Researcher: The target is a pyridoxamine 5'-phosphate oxidase family protein from Streptomyces.

Target sequence: MPENHANWGAFVAAEPELAQTVEARFGAFTHHTLATLRRDGSPRTTGLEVRFVNGELWLGMMPASRKALDLRRDPRFSLQANPGPGTEMGGGDVRVGGRAGEGDDPGVKAAYGEEVEPPEPFHLFHT

Starting minibinder: GFLPLSELSEKLLSSPSGTAELFKALRSELYKKMQKVDKDDPEAVQKFLQRLKEKKDQFLKFLEKQASSESSEEIEKLKKKAYHFFFEMYNYFQ

The predicted pose of the binder on its target:
């Protein structure tokens, strides 16, 4: 399972077949689990959707959501792909861990804004 | 409280893209209500989440009915936006 410093593009370059498998696992189901850190360092888990855009993995979030505020304070995360129903577990869990930086790439913001139409000002975190 | 979905739908159904406008109105109403909920009051949060589930169920039923009168591609796109919105709203308090 990939545990790098939230640099998905570097992972793809280094391990392209594994990255393809990881991306396929995230594509199998829509909703996944994100772990972030509260102010006191305790874990928080929450649900989200993820976006693969131009070979990079992005996390979009509603304004002032707790997970977004956590990442602004401490960028460390762990992301667990939805394993699906028990009868469909064919190849184990997929997890991505690292650091996520808040970004404002205009192309990614425009694409996410168009596809999702989220409340503004939404957050985007690059992994 | 929340406006009934039937009142929102009647107000908006005369527009050329009424289903999408109904979703935008519902989304705006729910987002405004969410912002007023005290995140540290578990009873207020639970009450809001119960109302959110009711509105989600009503709107998704409405979308299934609209599939017979609008293009299925546009309805599928709107379903994805709606599922995303309701899922994010539910997880906002996590």
């Amino acid at each position: 399972m990939p545990e790098n410093h939230a640099n998905w593009g570097a992972f793809v370059a280094a391990e392209p077949e594994l990255a393809q498998t990881v991306e396929a696992r995230f594509g199998a189901f829509t909703h996944h689990t994100l772990a972030t850190l509260r102010r006191d360092g305790s874990p928080r888990t929450t649900g989200l959707e993820v976006r693969f855009v131009n070979g990079e993995l992005w996390l979009g979030m509603m304004p002032a959501s707790r997970k977004a505020l956590d990442l602004r304070r401490d960028p460390r995360f762990s992301l667990q792909a939805n394993p699906g129903p028990g009868t469909e577990m064919g190849g184990g869990d997929v997890r991505v861990g690292g650091r996520a930086g808040e970004g404002d790439d205009p192309g990614v913001k425009a694409a996410y804004g168009e596809e999702v139409e989220p409340p503004e000002p939404f957050h985007l975190f690059h992994t | 409280g929340f406006l009934p979905l039937s009142e929102l739908s009647e107000k908006l159904l005369s527009s050329p893209s009424g289903t999408a406008e109904l979703f935008k109105a519902l989304r705006s109403e729910l987002y405004k209500k969410m912002q007023k909920v005290d995140k540290d009051d578990p009873e207020a949060v639970q009450k809001f989440l119960q109302r959110l589930k009711e509105k989600k169920d009503q709107f998704l039923k409405f979308l299934e009915k609209q599939a017979s009168s609008e293009s299925s591609e546009e309805i599928e796109k709107l379903k994805k936006k709606a599922y995303h919105f309701f899922f994010e709203m539910y997880n906002y308090f996590q």

Modeller: Every structure and change in binding here is computed, not measured.

Researcher: The first trial is K39→S + N91→S + Y92→L. Binder K39 touches target A64 and R66, N91 hydrogen-bonds to target T46 and G47, and Y92 lies against target M62 and S65. Could this cost the binder some grip?

Modeller: Yes, the predicted grip loosens, and no reliable pose emerges. Shortening three contacting side chains may remove too much, though their effects can't be separated. The starting design remains the baseline.

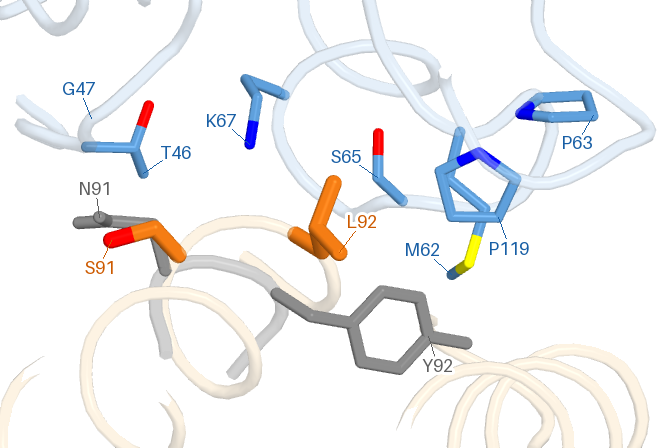
N91→S + Y92→L near target T46, G47, M62 and S65, with old side chains gray, new ones orange and target residues blue. Throughout, dashed lines are the polar contacts of just the one model drawn; the text goes by what most predictions agree on, which may be fewer bonds.

Researcher: Binder E88 touches target M62 and forms a salt bridge with K67. Rate E88→R for binding.

Modeller: Neutral, most likely, so it isn't kept. Arginine pairs with target E49 and touches V116, but sits near the positive R51, and some binder bonds to target E117 disappear. Gains and losses may cancel.

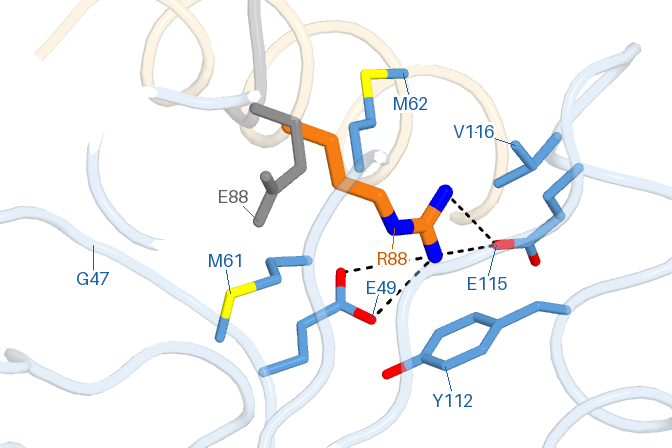
E88→R near target E49, M62 and V116.

Researcher: Binder R27 bonds to target E117, F87 rests on target H31, G47 and L48, and E88 pairs with target K67. Does R27→Y + F87→S + E88→I damage the interface?

Modeller: Yes, binding likely suffers badly, and the binder can't be placed with confidence. Losing an aromatic ring and two charges together is a plausible cause.

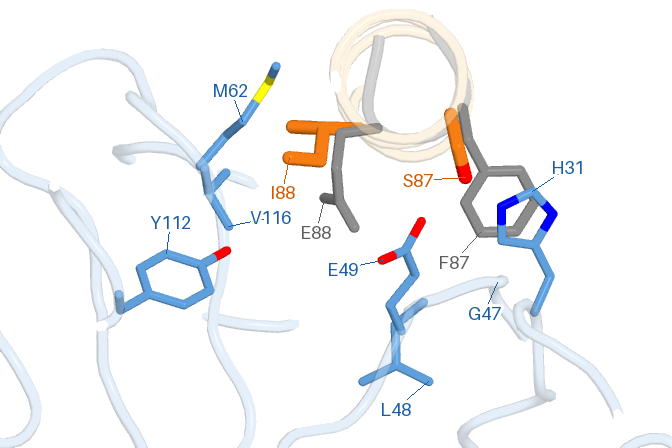
F87→S + E88→I overlaid on the baseline's pose, near target H31, G47, L48 and M62.

Researcher: Binder Y31 touches target P119. Is Y31→F expected to increase affinity?

Modeller: Yes, an increase is expected, and this becomes the baseline. The ring now also meets target M62 and P63, while binder Y92 gains a hydrogen bond to that proline's backbone. This nonpolar patch probably prefers a ring without a hydroxyl.

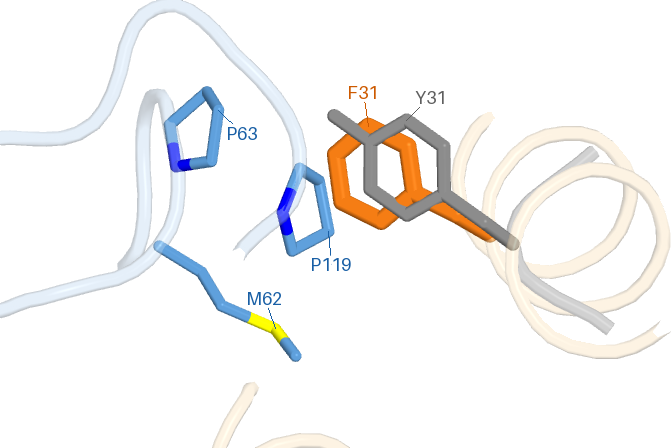
Y31→F beside target M62, P63 and P119.

Researcher: Binder R27 holds target E117, F85 touches target M62 and P119, and M89 also meets M62. Describe the affinity change from R27→H + F85→I + M89→W.

Modeller: Predicted affinity falls sharply, with no dependable pose. Histidine may not replace arginine's reach and charge, and tryptophan may crowd target M62, but neither is tested alone.

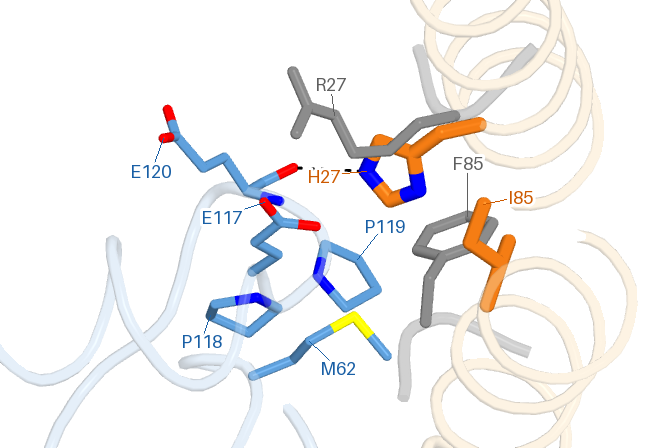
R27→H + F85→I near target M62, E117 and P119.

Researcher: Binder T19, in the second helix, has no lasting target contact. Can T19→S be regarded as beneficial?

Modeller: No, it is predicted to be inconsequential and is dropped. Serine makes no contact either, and slight losses at target M62 and T46 don't seem to matter.

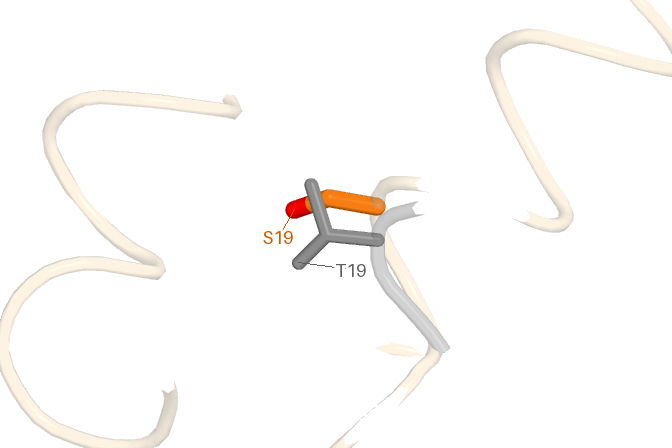
T19→S, with no target residue close enough to draw.

Researcher: Binder K24 grazes target E117, P42 is off the interface, and Q94 touches target T46 and bonds to R44 through its backbone. Could K24→R + P42→Q + Q94→S weaken the grip?

Modeller: No, the modelled grip tightens, and all three are kept. R24 forms a salt bridge with target E117 as binder R27 loses its own. S94 retains the old contacts and Q42 makes none. With one bridge traded for another, the gain has no clear source.

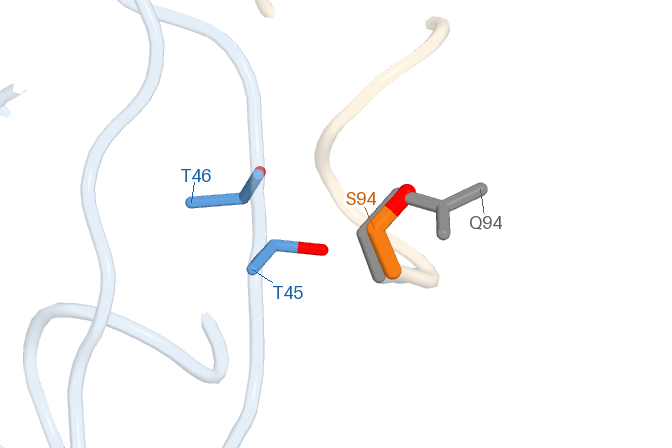
Q94→S beside target T45 and T46.

Researcher: Rate K39→R + K53→N + K80→R + M89→A. Binder K39 touches target A64 and R66, M89 leans on target M62, and the other two lack steady contacts.

Modeller: Beneficial, most likely, giving a new baseline. R39 keeps lysine's contacts, while N53 and R80 make none. A89 hardly reaches target M62, but binder M34 now does. The smaller residue may let the helices settle around that methionine, though no mutation can be credited alone.

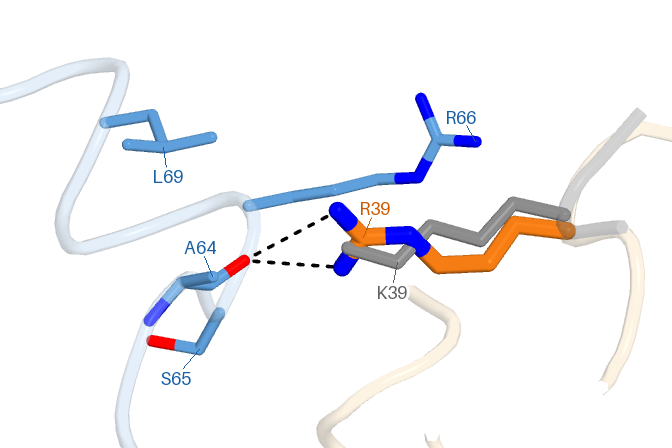
K39→R near target A64, S65 and R66.

Researcher: Binder A20 has no steady target contact. Does A20→L damage the interface?

Modeller: No, binding likely holds, and the baseline stays. Leucine only brushes target E117, a charged residue that probably offers it little.

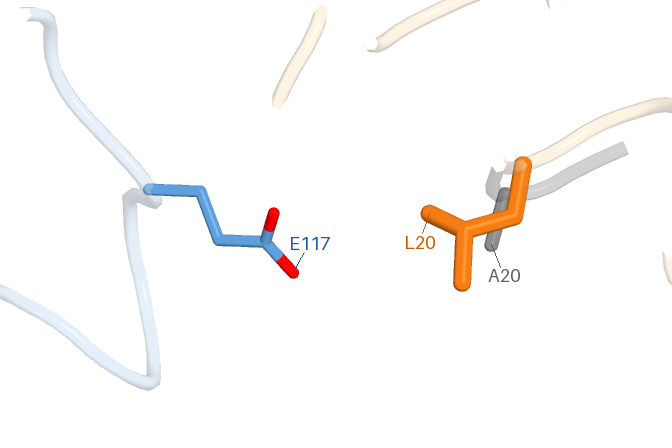
A20→L near target E117.

Researcher: The binder's own R51, in the third helix, is off the interface. Should R51→S increase affinity?

Modeller: No change is expected, so it isn't adopted. Serine is also out of contact, which probably explains the indifference.

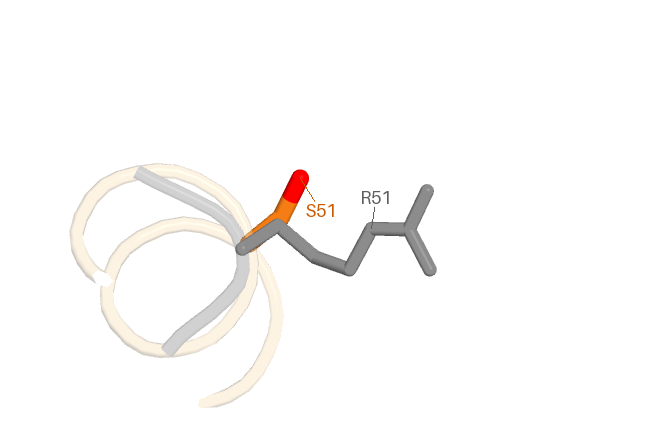
Binder R51→S, with no target residue in range.

Researcher: Binder R24 and K81 both pair with target E117, K81 also lies along E115 and V116, and F85 touches target M62 and P119. What does R24→Y + K81→R + F85→L do to affinity?

Modeller: Predicted affinity falls, and the set is discarded. Y24 hydrogen-bonds to target E117 without a salt bridge, and L85 loses target M62. R81 keeps its bridge and bonds to the backbone of target E114 and E115, and binder R80 gains bridges too. The losses may outweigh these additions.

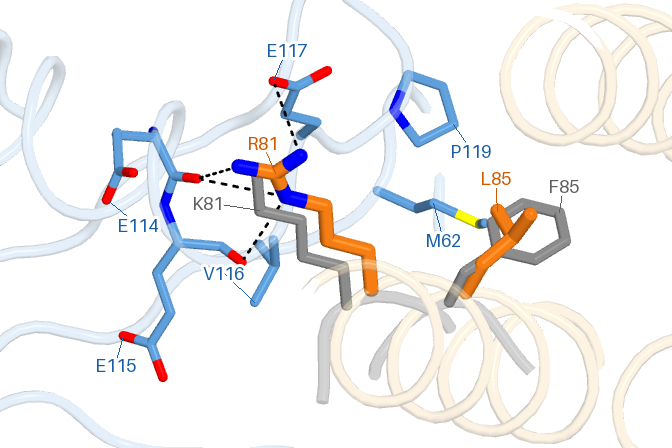
K81→R + F85→L near target M62, E114, E115, E117 and P119.

Researcher: Binder L12, in the first helix, makes no regular contact. Is L12→I beneficial?

Modeller: No, it is inconsequential in the prediction and is left out. Isoleucine is similarly nonpolar and stays clear of the target.

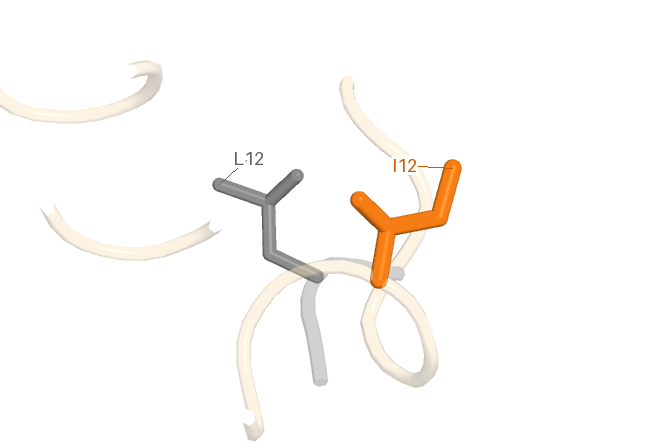
L12→I, with no target residue nearby.

Researcher: Binder Y83, in the fourth helix, has no steady contact either. Could Y83→E cost some grip?

Modeller: No, the predicted grip tightens, making this the baseline. E83 doesn't engage the target, but binder R80 now pairs with target E49, and A89 replaces M34 against target M62. The effect seems indirect, perhaps through glutamate orienting R80 one helical turn away.

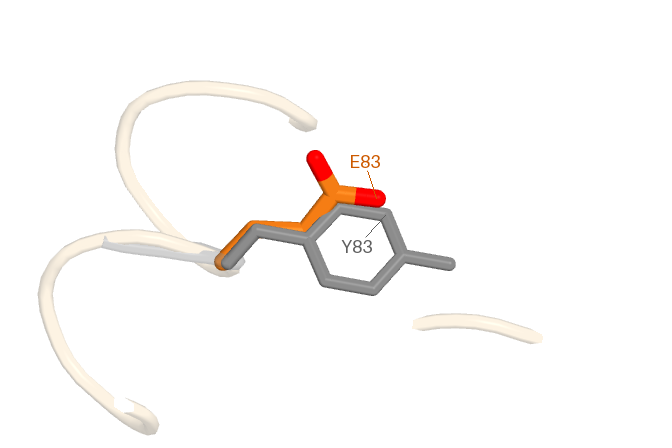
Y83→E, with no target residue close enough to show.

Researcher: Binder F87 covers target H31, G47 and L48. How do you rate F87→Y?

Modeller: Neutral, most likely, so phenylalanine stays. Tyrosine covers the same residues, suggesting that the ring does the work and the hydroxyl adds little.

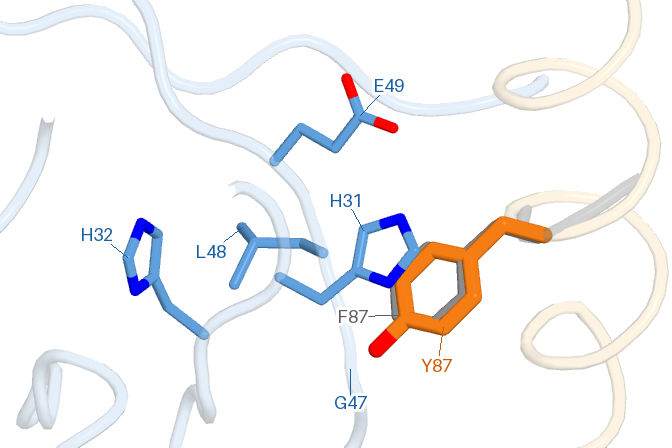
F87→Y against target H31, G47 and L48.

Researcher: Binder F85 sits against target M62 and P119. Does F85→M harm the interface?

Modeller: No, binding likely holds, though the mutation isn't kept. Methionine loses target P119 and only grazes M62. Binder M34 and F23 may compensate by reaching target M62 and E117, respectively.

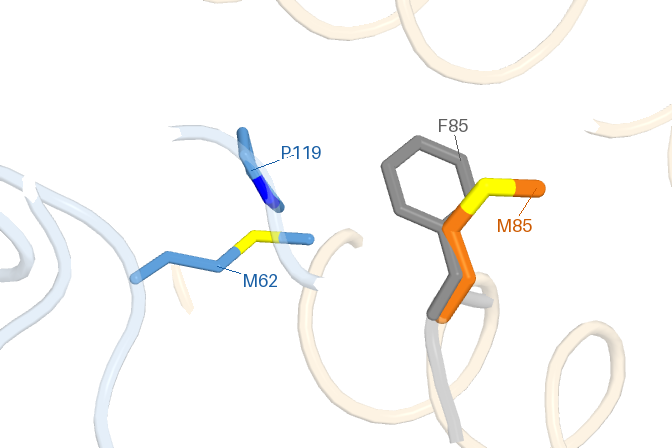
F85→M near target M62 and P119.

Researcher: Binder R39 hydrogen-bonds to the backbone of target A64 and lies against R66 despite their like charges. Is R39→K expected to raise affinity?

Modeller: No change is expected, and arginine stays. Lysine engages both residues too, so either long side chain seems to serve. K39→R therefore probably didn't drive the earlier gain.

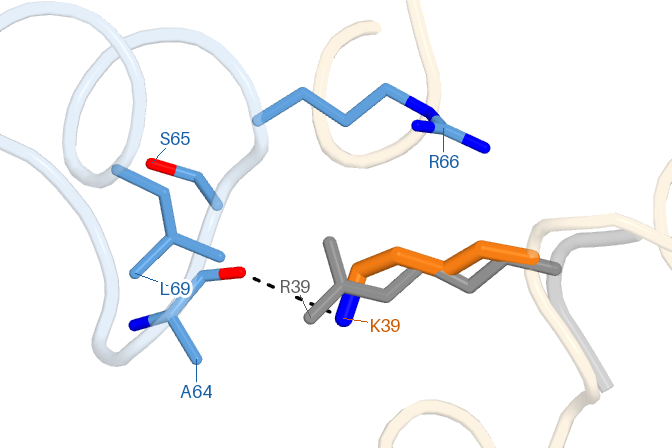
R39→K near target A64 and R66.

Researcher: Binder K81 pairs with target E117, E88 pairs with target K67, and S94 touches target T46. Describe the effect of K81→E + E88→K + S94→E.

Modeller: Predicted affinity drops steeply, and no pose is trustworthy. Arginine was tolerated at binder position 88, so I suspect E81, which would put a negative charge beside target E115 and E117. The trial doesn't isolate it.

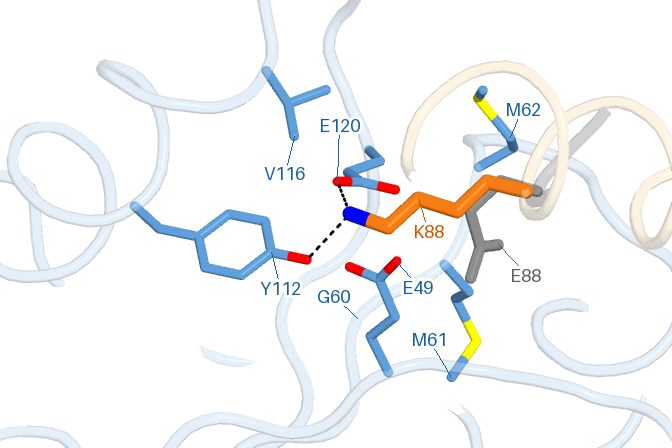
E88→K near target E49, M62 and V116.

Researcher: Binder L26 and S28 lack steady contacts, while Y92 rests on target M62 and S65. Can L26→V + S28→D + Y92→W be considered beneficial?

Modeller: Yes, it is predicted to be, and the baseline takes all three. W92 hydrogen-bonds to the backbone of target P63 and covers A64 and S65, while binder F31 and M34 pick up target M62. Tryptophan's broad ring and NH donor plausibly suit this loop, though V26 and D28 could contribute without touching the target.

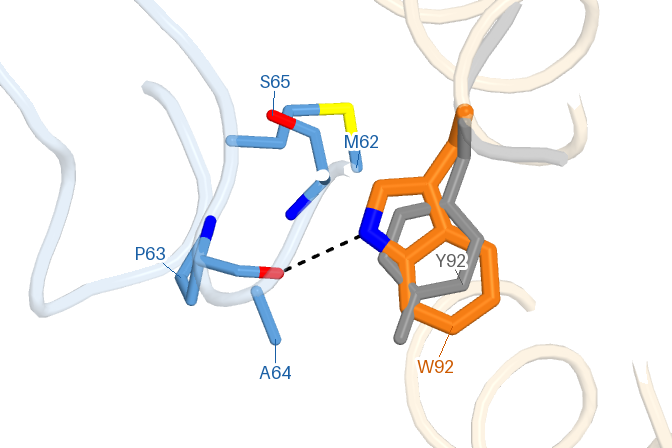
Y92→W along target M62, P63, A64 and S65.

Researcher: Binder D40 and K81 pair with target R66 and E117, respectively. F87 and N91 both meet target G47, with N91 also bonding to T46. Could D40→I + K81→Q + F87→W + N91→Y loosen the grip?

Modeller: Yes, the predicted grip loosens greatly, leaving the pose uncertain. Two salt bridges become impossible, and the larger rings may not fit against the target strand.

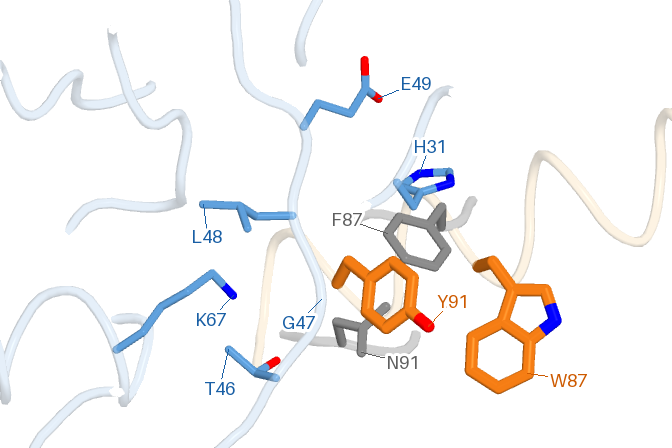
F87→W + N91→Y near target H31, T46, G47 and L48.

Researcher: Which design comes out best, and what does this target want?

Modeller: The baseline that took L26→V + S28→D + Y92→W, which has a confident modelled interface and is predicted to bind far better than the start.

Final sequence: GFLPLSELSEKLLSSPSGTAELFRAVRDELFKKMQKVDRDDQEAVQKFLQRLNEKKDQFLKFLEKQASSESSEEIEKLKRKAEHFFFEAYNWFS

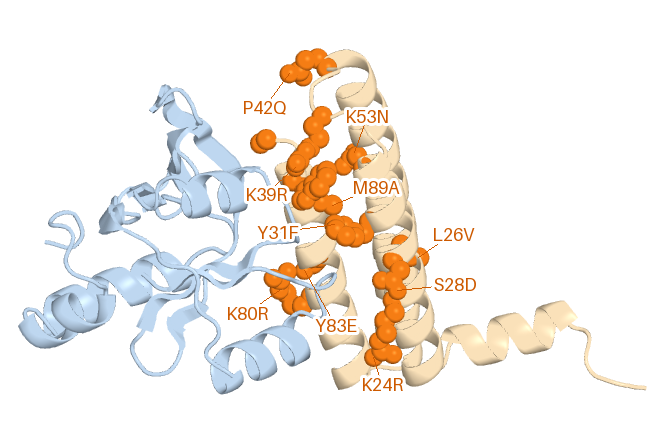
The final complex, with the target pale blue, the binder pale orange and side chains that differ from the start as orange spheres.

The predictions favor nonpolar packing around target M62, P63 and P119, from binder F31, M34 and F85, with methionine tolerated at 85. They favor phenylalanine or tyrosine at binder 87 over target H31, G47 and L48, and glutamate at 83, just off the interface.

On evidence from combined mutations, they also favor binder W92 along the target's P63 to S65 loop, N91 bonding to its strand backbone, and a small residue at 89. Positive side chains at binder 24, 27 and 81 suit target E117. Binder R80 pairs with target E49, and D40 with target R66, beside arginine or lysine at binder 39. Position 88 accepts glutamate or arginine.

They disfavor sets of mutations that strip several salt bridges, bring an acid to binder 81, or greatly resize 87 or 91, although no single mutation is shown to cause those losses.